A helix lined with leucine, isoleucine and phenylalanine offers a binder few polar anchors, and an adjoining glycine-rich loop offers much bare backbone. Recognizing both means matching a greasy contour without stranding polar groups away from water. Such a site lay near the N-terminus of a nitroreductase family deazaflavin-dependent oxidoreductase from Myxococcia.

Target sequence: MPNIRWLLALITRLHRFVYLKTGGRLGHRLGGQPMLLLHTVGRKSGQPRITPLLYVPDGDRWLVVASNAGDARPPAWWLNLREAGQGAIQVGRERHEVDARAADEAERPALWAKACAQYPNYATYEQRTERPIPVVVLTRRSA

Starting minibinder: DDDDFDEDKEFLLDAIVEFIRVTFRYVKEAKSSGREEFKEKFEEIIQQLIDLYVSFRNGADEESVLVKLYNIADKFVIII

This is the structural model for those sequences.
């Protein structure tokens, strides 16, 4: 598979640019999937990070899957988010402060099934790695 | 609002060029593996990107280019 990393880097940069530049008018859907921007702080650098992610709606919550496209290493955004326990998201034109946690063993099977129903490629990514893929639950922080 | 420092235009022009290069590699892979339908779809995307690049260099509106580029990227993601 040539250039998958180059493709992902290109699409990520373009997607982030478009989403930010248009204030969410564009970028909130890609490849037929709903997308959000996750705002975290780099755990080592202290620098702001903005990552476009597919999300799965779950009532008033948002699920994001830390698959790193099947890479055995966890994605940096999850490591940063786990360290802070909270972050912010942009969903379309709206911004929300969120608490973040990994789904526990009791709830993960149902949430994983829901994610795979929306984006079947997650099941393929699970086959590529022996590490459990976290399902991250984002919950809106109330005023 | 200074046009001499249009970093967004430079970003978009660079992204289009990089996109053409990446898509061309997908054309080569599809050709070598005999997948003619995919080869044709990727070739169509390259033509759209070339046309977009030329139009942008010739003064096309930046927002219209941004919209078109994003729509091309969306189409690409659906193909793969």
């Amino acid at each position: 598979m040539p250039n998958i990393r180059w493709l992902l880097a290109l699409i990520t940069r373009l997607h982030r640019f478009v989403y930010l530049k248009t204030g969410g008018r564009l970028g909130h859907r890609l490849g037929g999937q709903p997308m959000l921007l996750l705002h975290t702080v780099g755990r080592k650098s202290g620098q702001p990070r903005i990552t476009p992610l597919l999300y799965v709606p779950d009532g008033d919550r948002w699920l994001v899957v830390a698959s790193n496209a099947g890479d055995a290493r966890p994605p940096a955004w999850w490591l940063n988010l786990r360290e802070a326990g909270q972050g912010a998201i942009q969903v379309g034109r709206e911004r929300h402060e969120v608490d973040a946690r990994a789904a526990d063993e009791a709830e993960r099977p149902a949430l994983w099934a829901k994610a795979c129903a929306q984006y079947p490629n997650y099941a393929t990514y699970e086959q590529r790695t022996e590490r459990p893929i976290p399902v991250v639950v984002l919950t809106r922080r109330s005023a | 609002d200074d046009d001499d420092f249009d970093e967004d235009k430079e970003f978009l022009l660079d992204a289009i060029v990089e996109f053409i290069r990446v898509t061309f590699r997908y054309v080569k892979e599809a050709k070598s593996s005999g997948r003619e339908e995919f080869k044709e779809k990727f070739e169509e995307i390259i033509q759209q990107l070339i046309d977009l690049y030329v139009s942008f260099r010739n003064g096309a509106d930046e927002e219209s280019v941004l919209v078109k580029l994003y729509n091309i990227a969306d189409k690409f993601v659906i193909i793969i």

The binder's first and third helices lay against the target's helix, roughly Asn3 to Thr22, and its loop from Arg25 to Gly32. All structures and effects described here came from comparing computed models, and none was measured. Each step mutated the parent sequence, the best design up to that point, and was judged against it.

The first step, L66M, replaced a third-helix leucine that touched the target's Phe17, Val18 and Lys21. It was predicted to stabilize the complex greatly and was carried forward. Met66 kept Phe17 and Val18 and traded Lys21 for Thr22, perhaps because an unbranched, flexible chain followed the end of the target helix more closely.

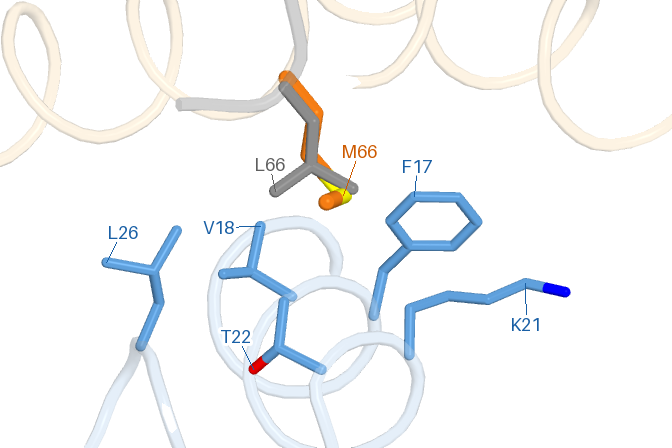
L66M beside target Phe17, Val18, Lys21, Thr22 and Leu26, with the old side chain gray, the new one orange and target residues blue. The close-ups each come from a single predicted structure, whose polar contacts are dashed; the discussion ignores those that don't recur across predictions.

One turn along, L69F altered a leucine resting on the target's Leu14. The mutation was expected to hurt badly. Phe69 gained no partner, while binder Val77 and Ile78 lost contact with target Leu30 and Gly31, respectively. The larger ring may have levered the third helix away from the loop.

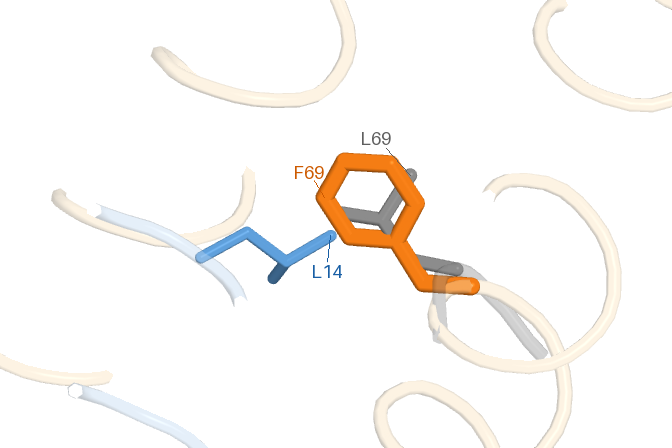
L69F beside target Leu14.

In the first helix, F11Y added a hydroxyl to a ring lying against target Arg13, Leu14 and Phe17. Strong destabilization was predicted. Tyr11 hydrogen-bonded to the Arg13 backbone but left Leu14, and binder Met66 lost Phe17 and Val18. The new bond apparently could not repay the disturbed packing.

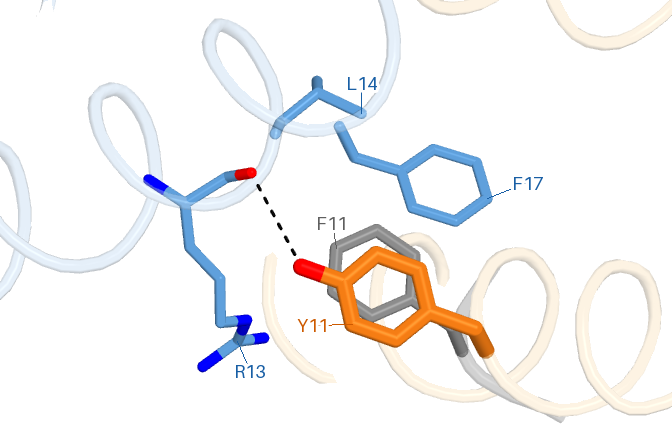
F11Y with target Arg13, Leu14 and Phe17.

Y70F/F76W changed two third-helix aromatics. Tyr70 had touched target His15, Val18, Gly27 and Leu30 and hydrogen-bonded to the Arg29 backbone, while Phe76 had met Leu7. Together the mutations were expected to hurt. Phe70 gave up the hydrogen bond but added target Leu14 and Leu26, Trp76 stayed on Leu7, and binder Glu18 lost its salt bridge to Arg13. This step alone could not apportion the blame.

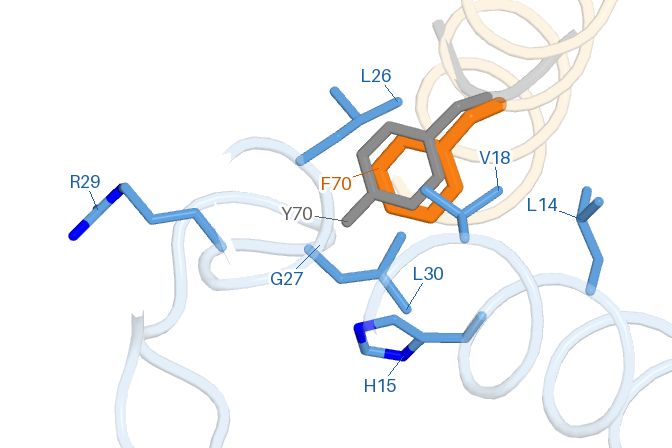
Y70F among target Leu14, His15, Val18, Leu26, Gly27, Arg29 and Leu30.

I78L rearranged a binder side chain that touched the target's Gly31. Predicted stability hardly changed, and the parent sequence stood. Leu78 made the same contact, suggesting that branching mattered little there.

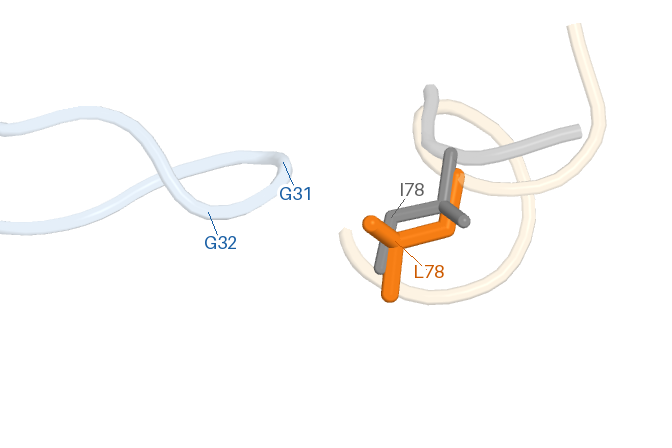
I78L beside target Gly31 and Gly32.

Y70M removed the binder ring that bridged target His15 and Val18 to the loop. This was predicted to destabilize the complex. Met70 reached only Leu14 and Val18, losing the loop and its hydrogen bond. A slender chain probably could not cover the same breadth as a ring.

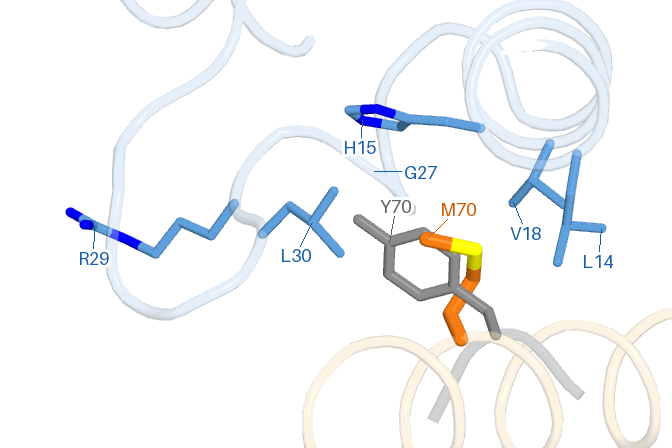
Y70M with target Leu14, His15, Val18, Gly27, Arg29 and Leu30.

D8E/D74E lengthened two binder acids. Asp8 had touched target Phe17 and formed a salt bridge with Lys21, while Asp74 had touched Leu30 and hydrogen-bonded to the Gly31 backbone. The expected harm was large. Neither glutamate could be placed reliably, so contacts offered no explanation, although either polar interaction might have depended on aspartate's shorter reach.

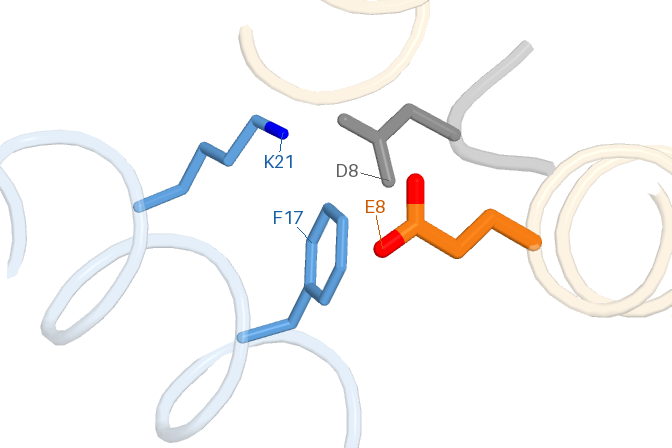
D8E near target Phe17 and Lys21.

D74L/I80K replaced the same Gly31-bonded aspartate along with the binder's terminal isoleucine, which grazed target Ile4 and Leu7. The complex was predicted to be much less stable, and its geometry was again uncertain. Leucine could not make the side-chain hydrogen bond, and lysine may have brought charge near a greasy patch, but their effects were not separable.

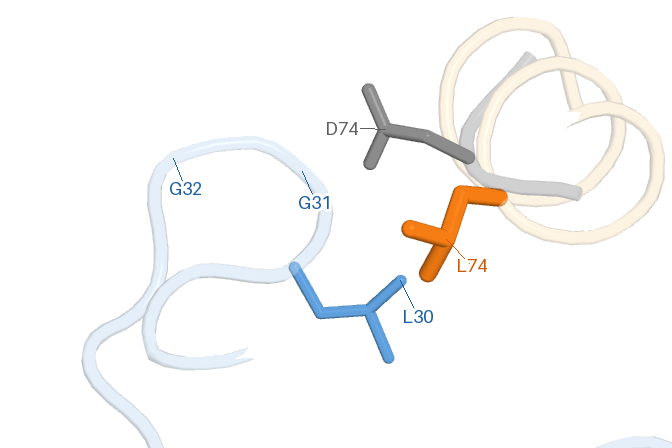
D74L near target Leu30, Gly31 and Gly32.

Y70F/F76L returned to the tyrosine spanning the target's helix and loop and the phenylalanine on its Leu7. The pair was expected to help and entered the parent sequence. Phe70 kept the ring's packing without the Arg29 hydrogen bond. Leu76 only brushed Leu7, while binder Phe19 gained Leu7 and Leu14 and Val22 gained Trp6. Since Y70F/F76W differed only at position 76, leucine was favored over tryptophan there, possibly by leaving the first helix room to settle.

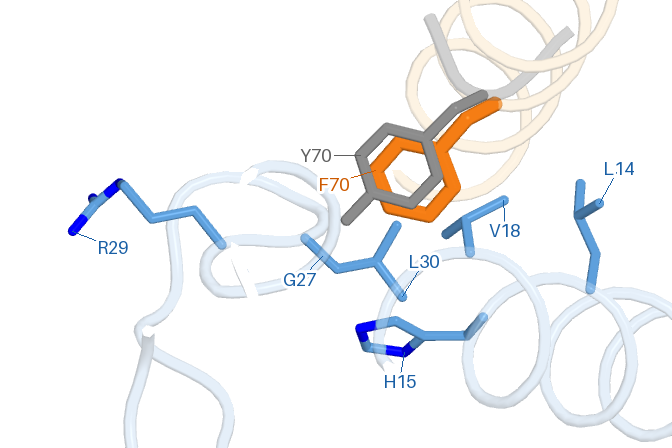
Y70F among target Leu14, His15, Val18, Gly27, Arg29 and Leu30.

F19V/L69F shrank a first-helix ring that now covered target Leu7, Leu10, Ile11 and Leu14, and enlarged the leucine on Leu14. The prediction was severe destabilization. Val19 retained only Leu10, and Phe69 again met only Leu14. The lost coverage looked costly, but L69F had been harmful alone and could have accounted for the result.

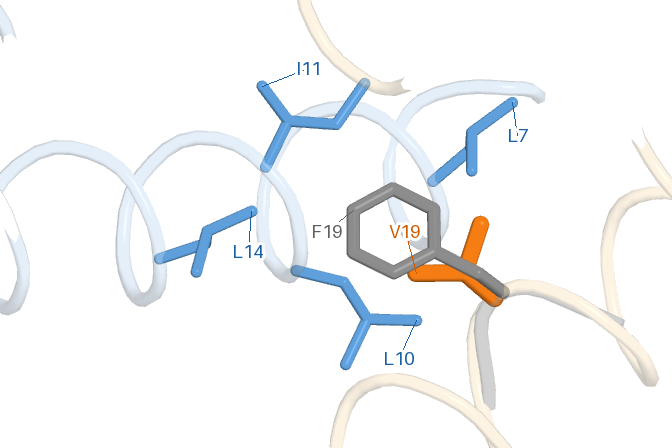
F19V facing target Leu7, Leu10, Ile11 and Leu14.

Farther along the first helix, Y26L replaced a tyrosine touching target Met1 and Leu7. Predicted to stabilize the complex, it was retained. Leu26 lay against Asn3, binder Glu29 gained a hydrogen bond to that asparagine, and binder Ile80 reached Leu8. The smaller side chain may have let the start of the target helix approach more closely.

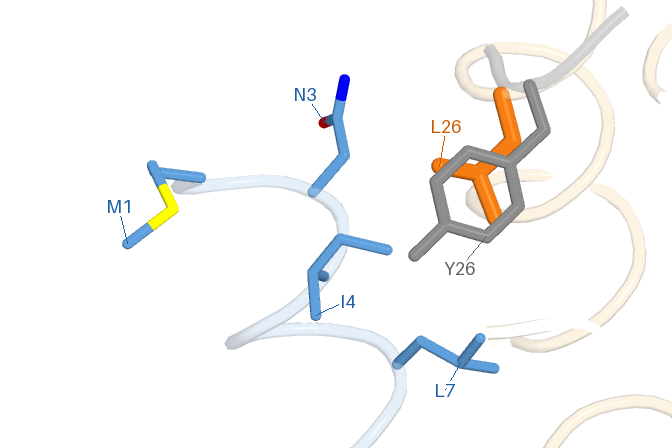
Y26L near target Met1, Asn3, Ile4 and Leu7.

L69V shortened the binder leucine on target Leu14. It was expected neither to help nor to hurt appreciably, and was not kept. Val69 still reached Leu14, although binder Leu26 lost Asn3. Position 69 seemed to tolerate less bulk more readily than more.

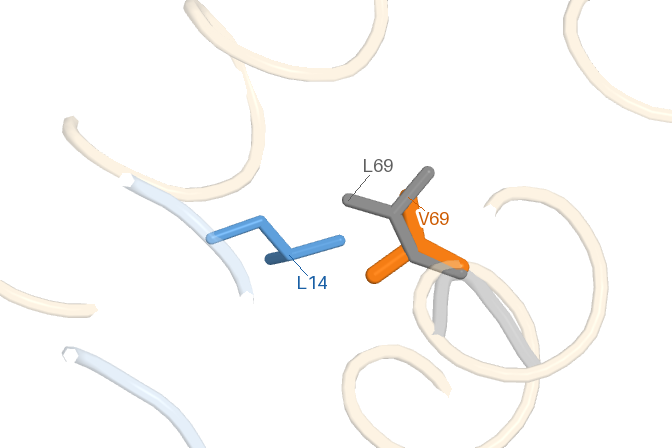
L69V beside target Leu14.

F70K put a charge in place of the binder ring touching target His15, Val18, Leu26, Gly27 and Leu30. A large loss of stability was predicted. Lys70 hydrogen-bonded to the Arg29 backbone, as tyrosine once had, but surrendered all the ring's packing. Surface coverage apparently mattered more than that bond.

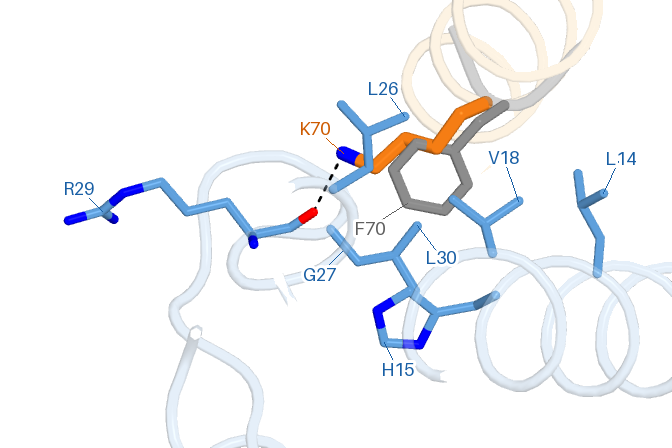
F70K among target Leu14, His15, Val18, Leu26, Gly27, Arg29 and Leu30.

L26W/A73L enlarged the binder leucine on target Asn3 and a third-helix alanine that only skimmed Ile11 and Leu14. The combination was expected to hurt considerably. Trp26 shifted to Met1, and Leu73 met Ile11, Leu14 and Leu30, but binder Val22 lost Trp6 and Leu10 and Met66 lost Val18. Either addition could have wedged the partners apart.

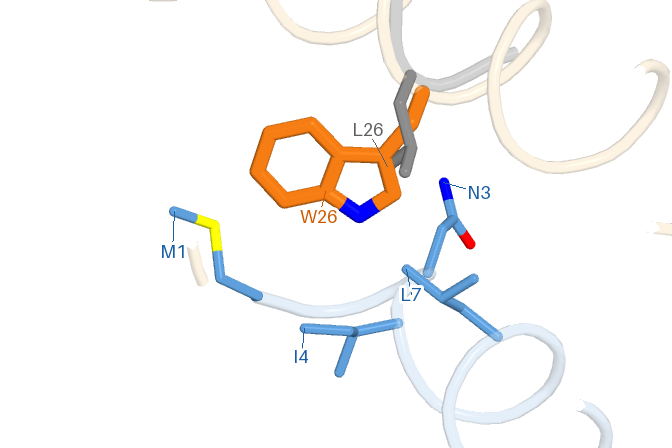
L26W near target Met1, Asn3, Ile4 and Leu7.

L12W/V22F introduced two first-helix aromatics, where Leu12 had touched target Phe17 and Val22 had nestled among Asn3, Trp6, Leu7 and Leu10. They were predicted to destabilize the complex sharply. The binder shifted, with Trp12 moving onto Leu10, Arg13 and Leu14, Phe22 keeping only Leu7, and Asp8 losing its salt bridge to Lys21. The original arrangement probably lacked room for one or both.

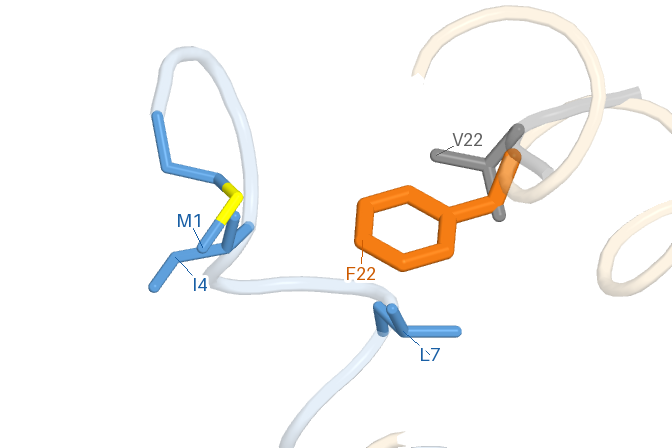
V22F with target Met1, Ile4 and Leu7, the old binder superimposed on the new pose.

F11Y/A73D added polarity to the binder ring on target Leu14 and Phe17 and to the alanine near Ile11 and Leu14. Substantial harm was expected. Asp73 touched Ile11 and hydrogen-bonded to His15, but Tyr11 again left Leu14, and binder Met66 lost Phe17 and Thr22. Burying a carboxylate may have been costly, though F11Y had been damaging by itself.

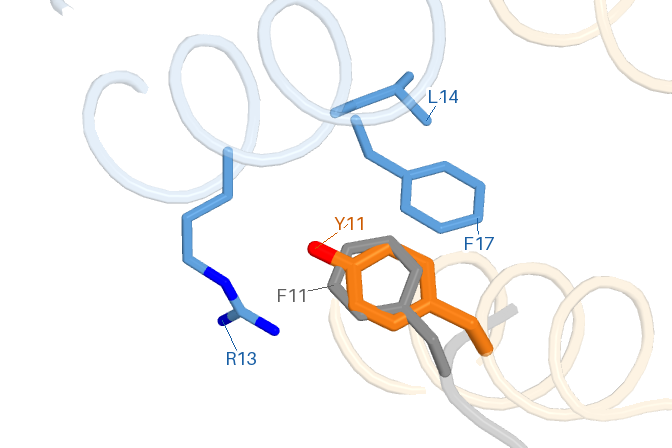
F11Y beside target Arg13, Leu14 and Phe17.

The best design carried Y26L/L66M/Y70F/F76L. It had a confidently modelled interface and was predicted to form a far more stable complex than the starting binder.

Final sequence: DDDDFDEDKEFLLDAIVEFIRVTFRLVKEAKSSGREEFKEKFEEIIQQLIDLYVSFRNGADEESVMVKLFNIADKLVIII

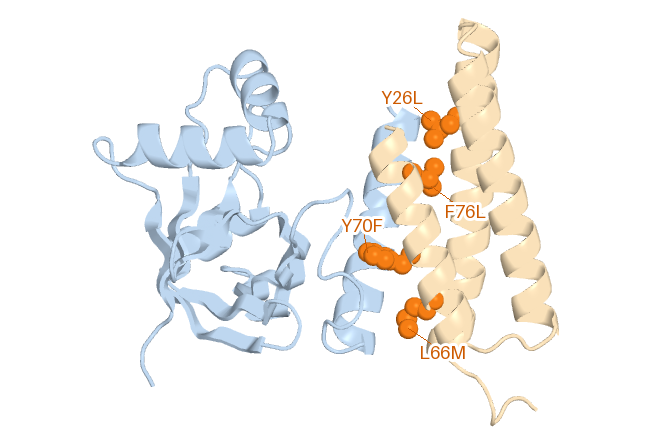
The whole final complex, with the target pale blue, the binder pale orange and side chains differing from the start as orange spheres.

For this target, the predictions favored closely fitted nonpolar side chains. The binder's Phe11, Phe19 and Val22 covered the target helix from Asn3 to Phe17, flexible Met66 suited the patch around Val18 and Thr22, and an aromatic ring at 70 joined helix to loop. Binder position 69 accepted leucine or valine, and leucine was preferred to tyrosine at 26 and to tryptophan at 76. Polar contacts framed this core, linking binder Asp8 to target Lys21, Glu63 to Arg25, Glu29 to Asn3 and Asp74 to the Gly31 backbone, though none was tested alone.

The predictions disfavored a ring at binder position 69, a hydroxyl on the ring at 11, and methionine or lysine at 70. Paired mutations also suggested caution about enlarging Leu12, Val22 or Ala73, or replacing either aspartate. In these models, a new hydrogen bond did not compensate when the surrounding nonpolar packing was lost.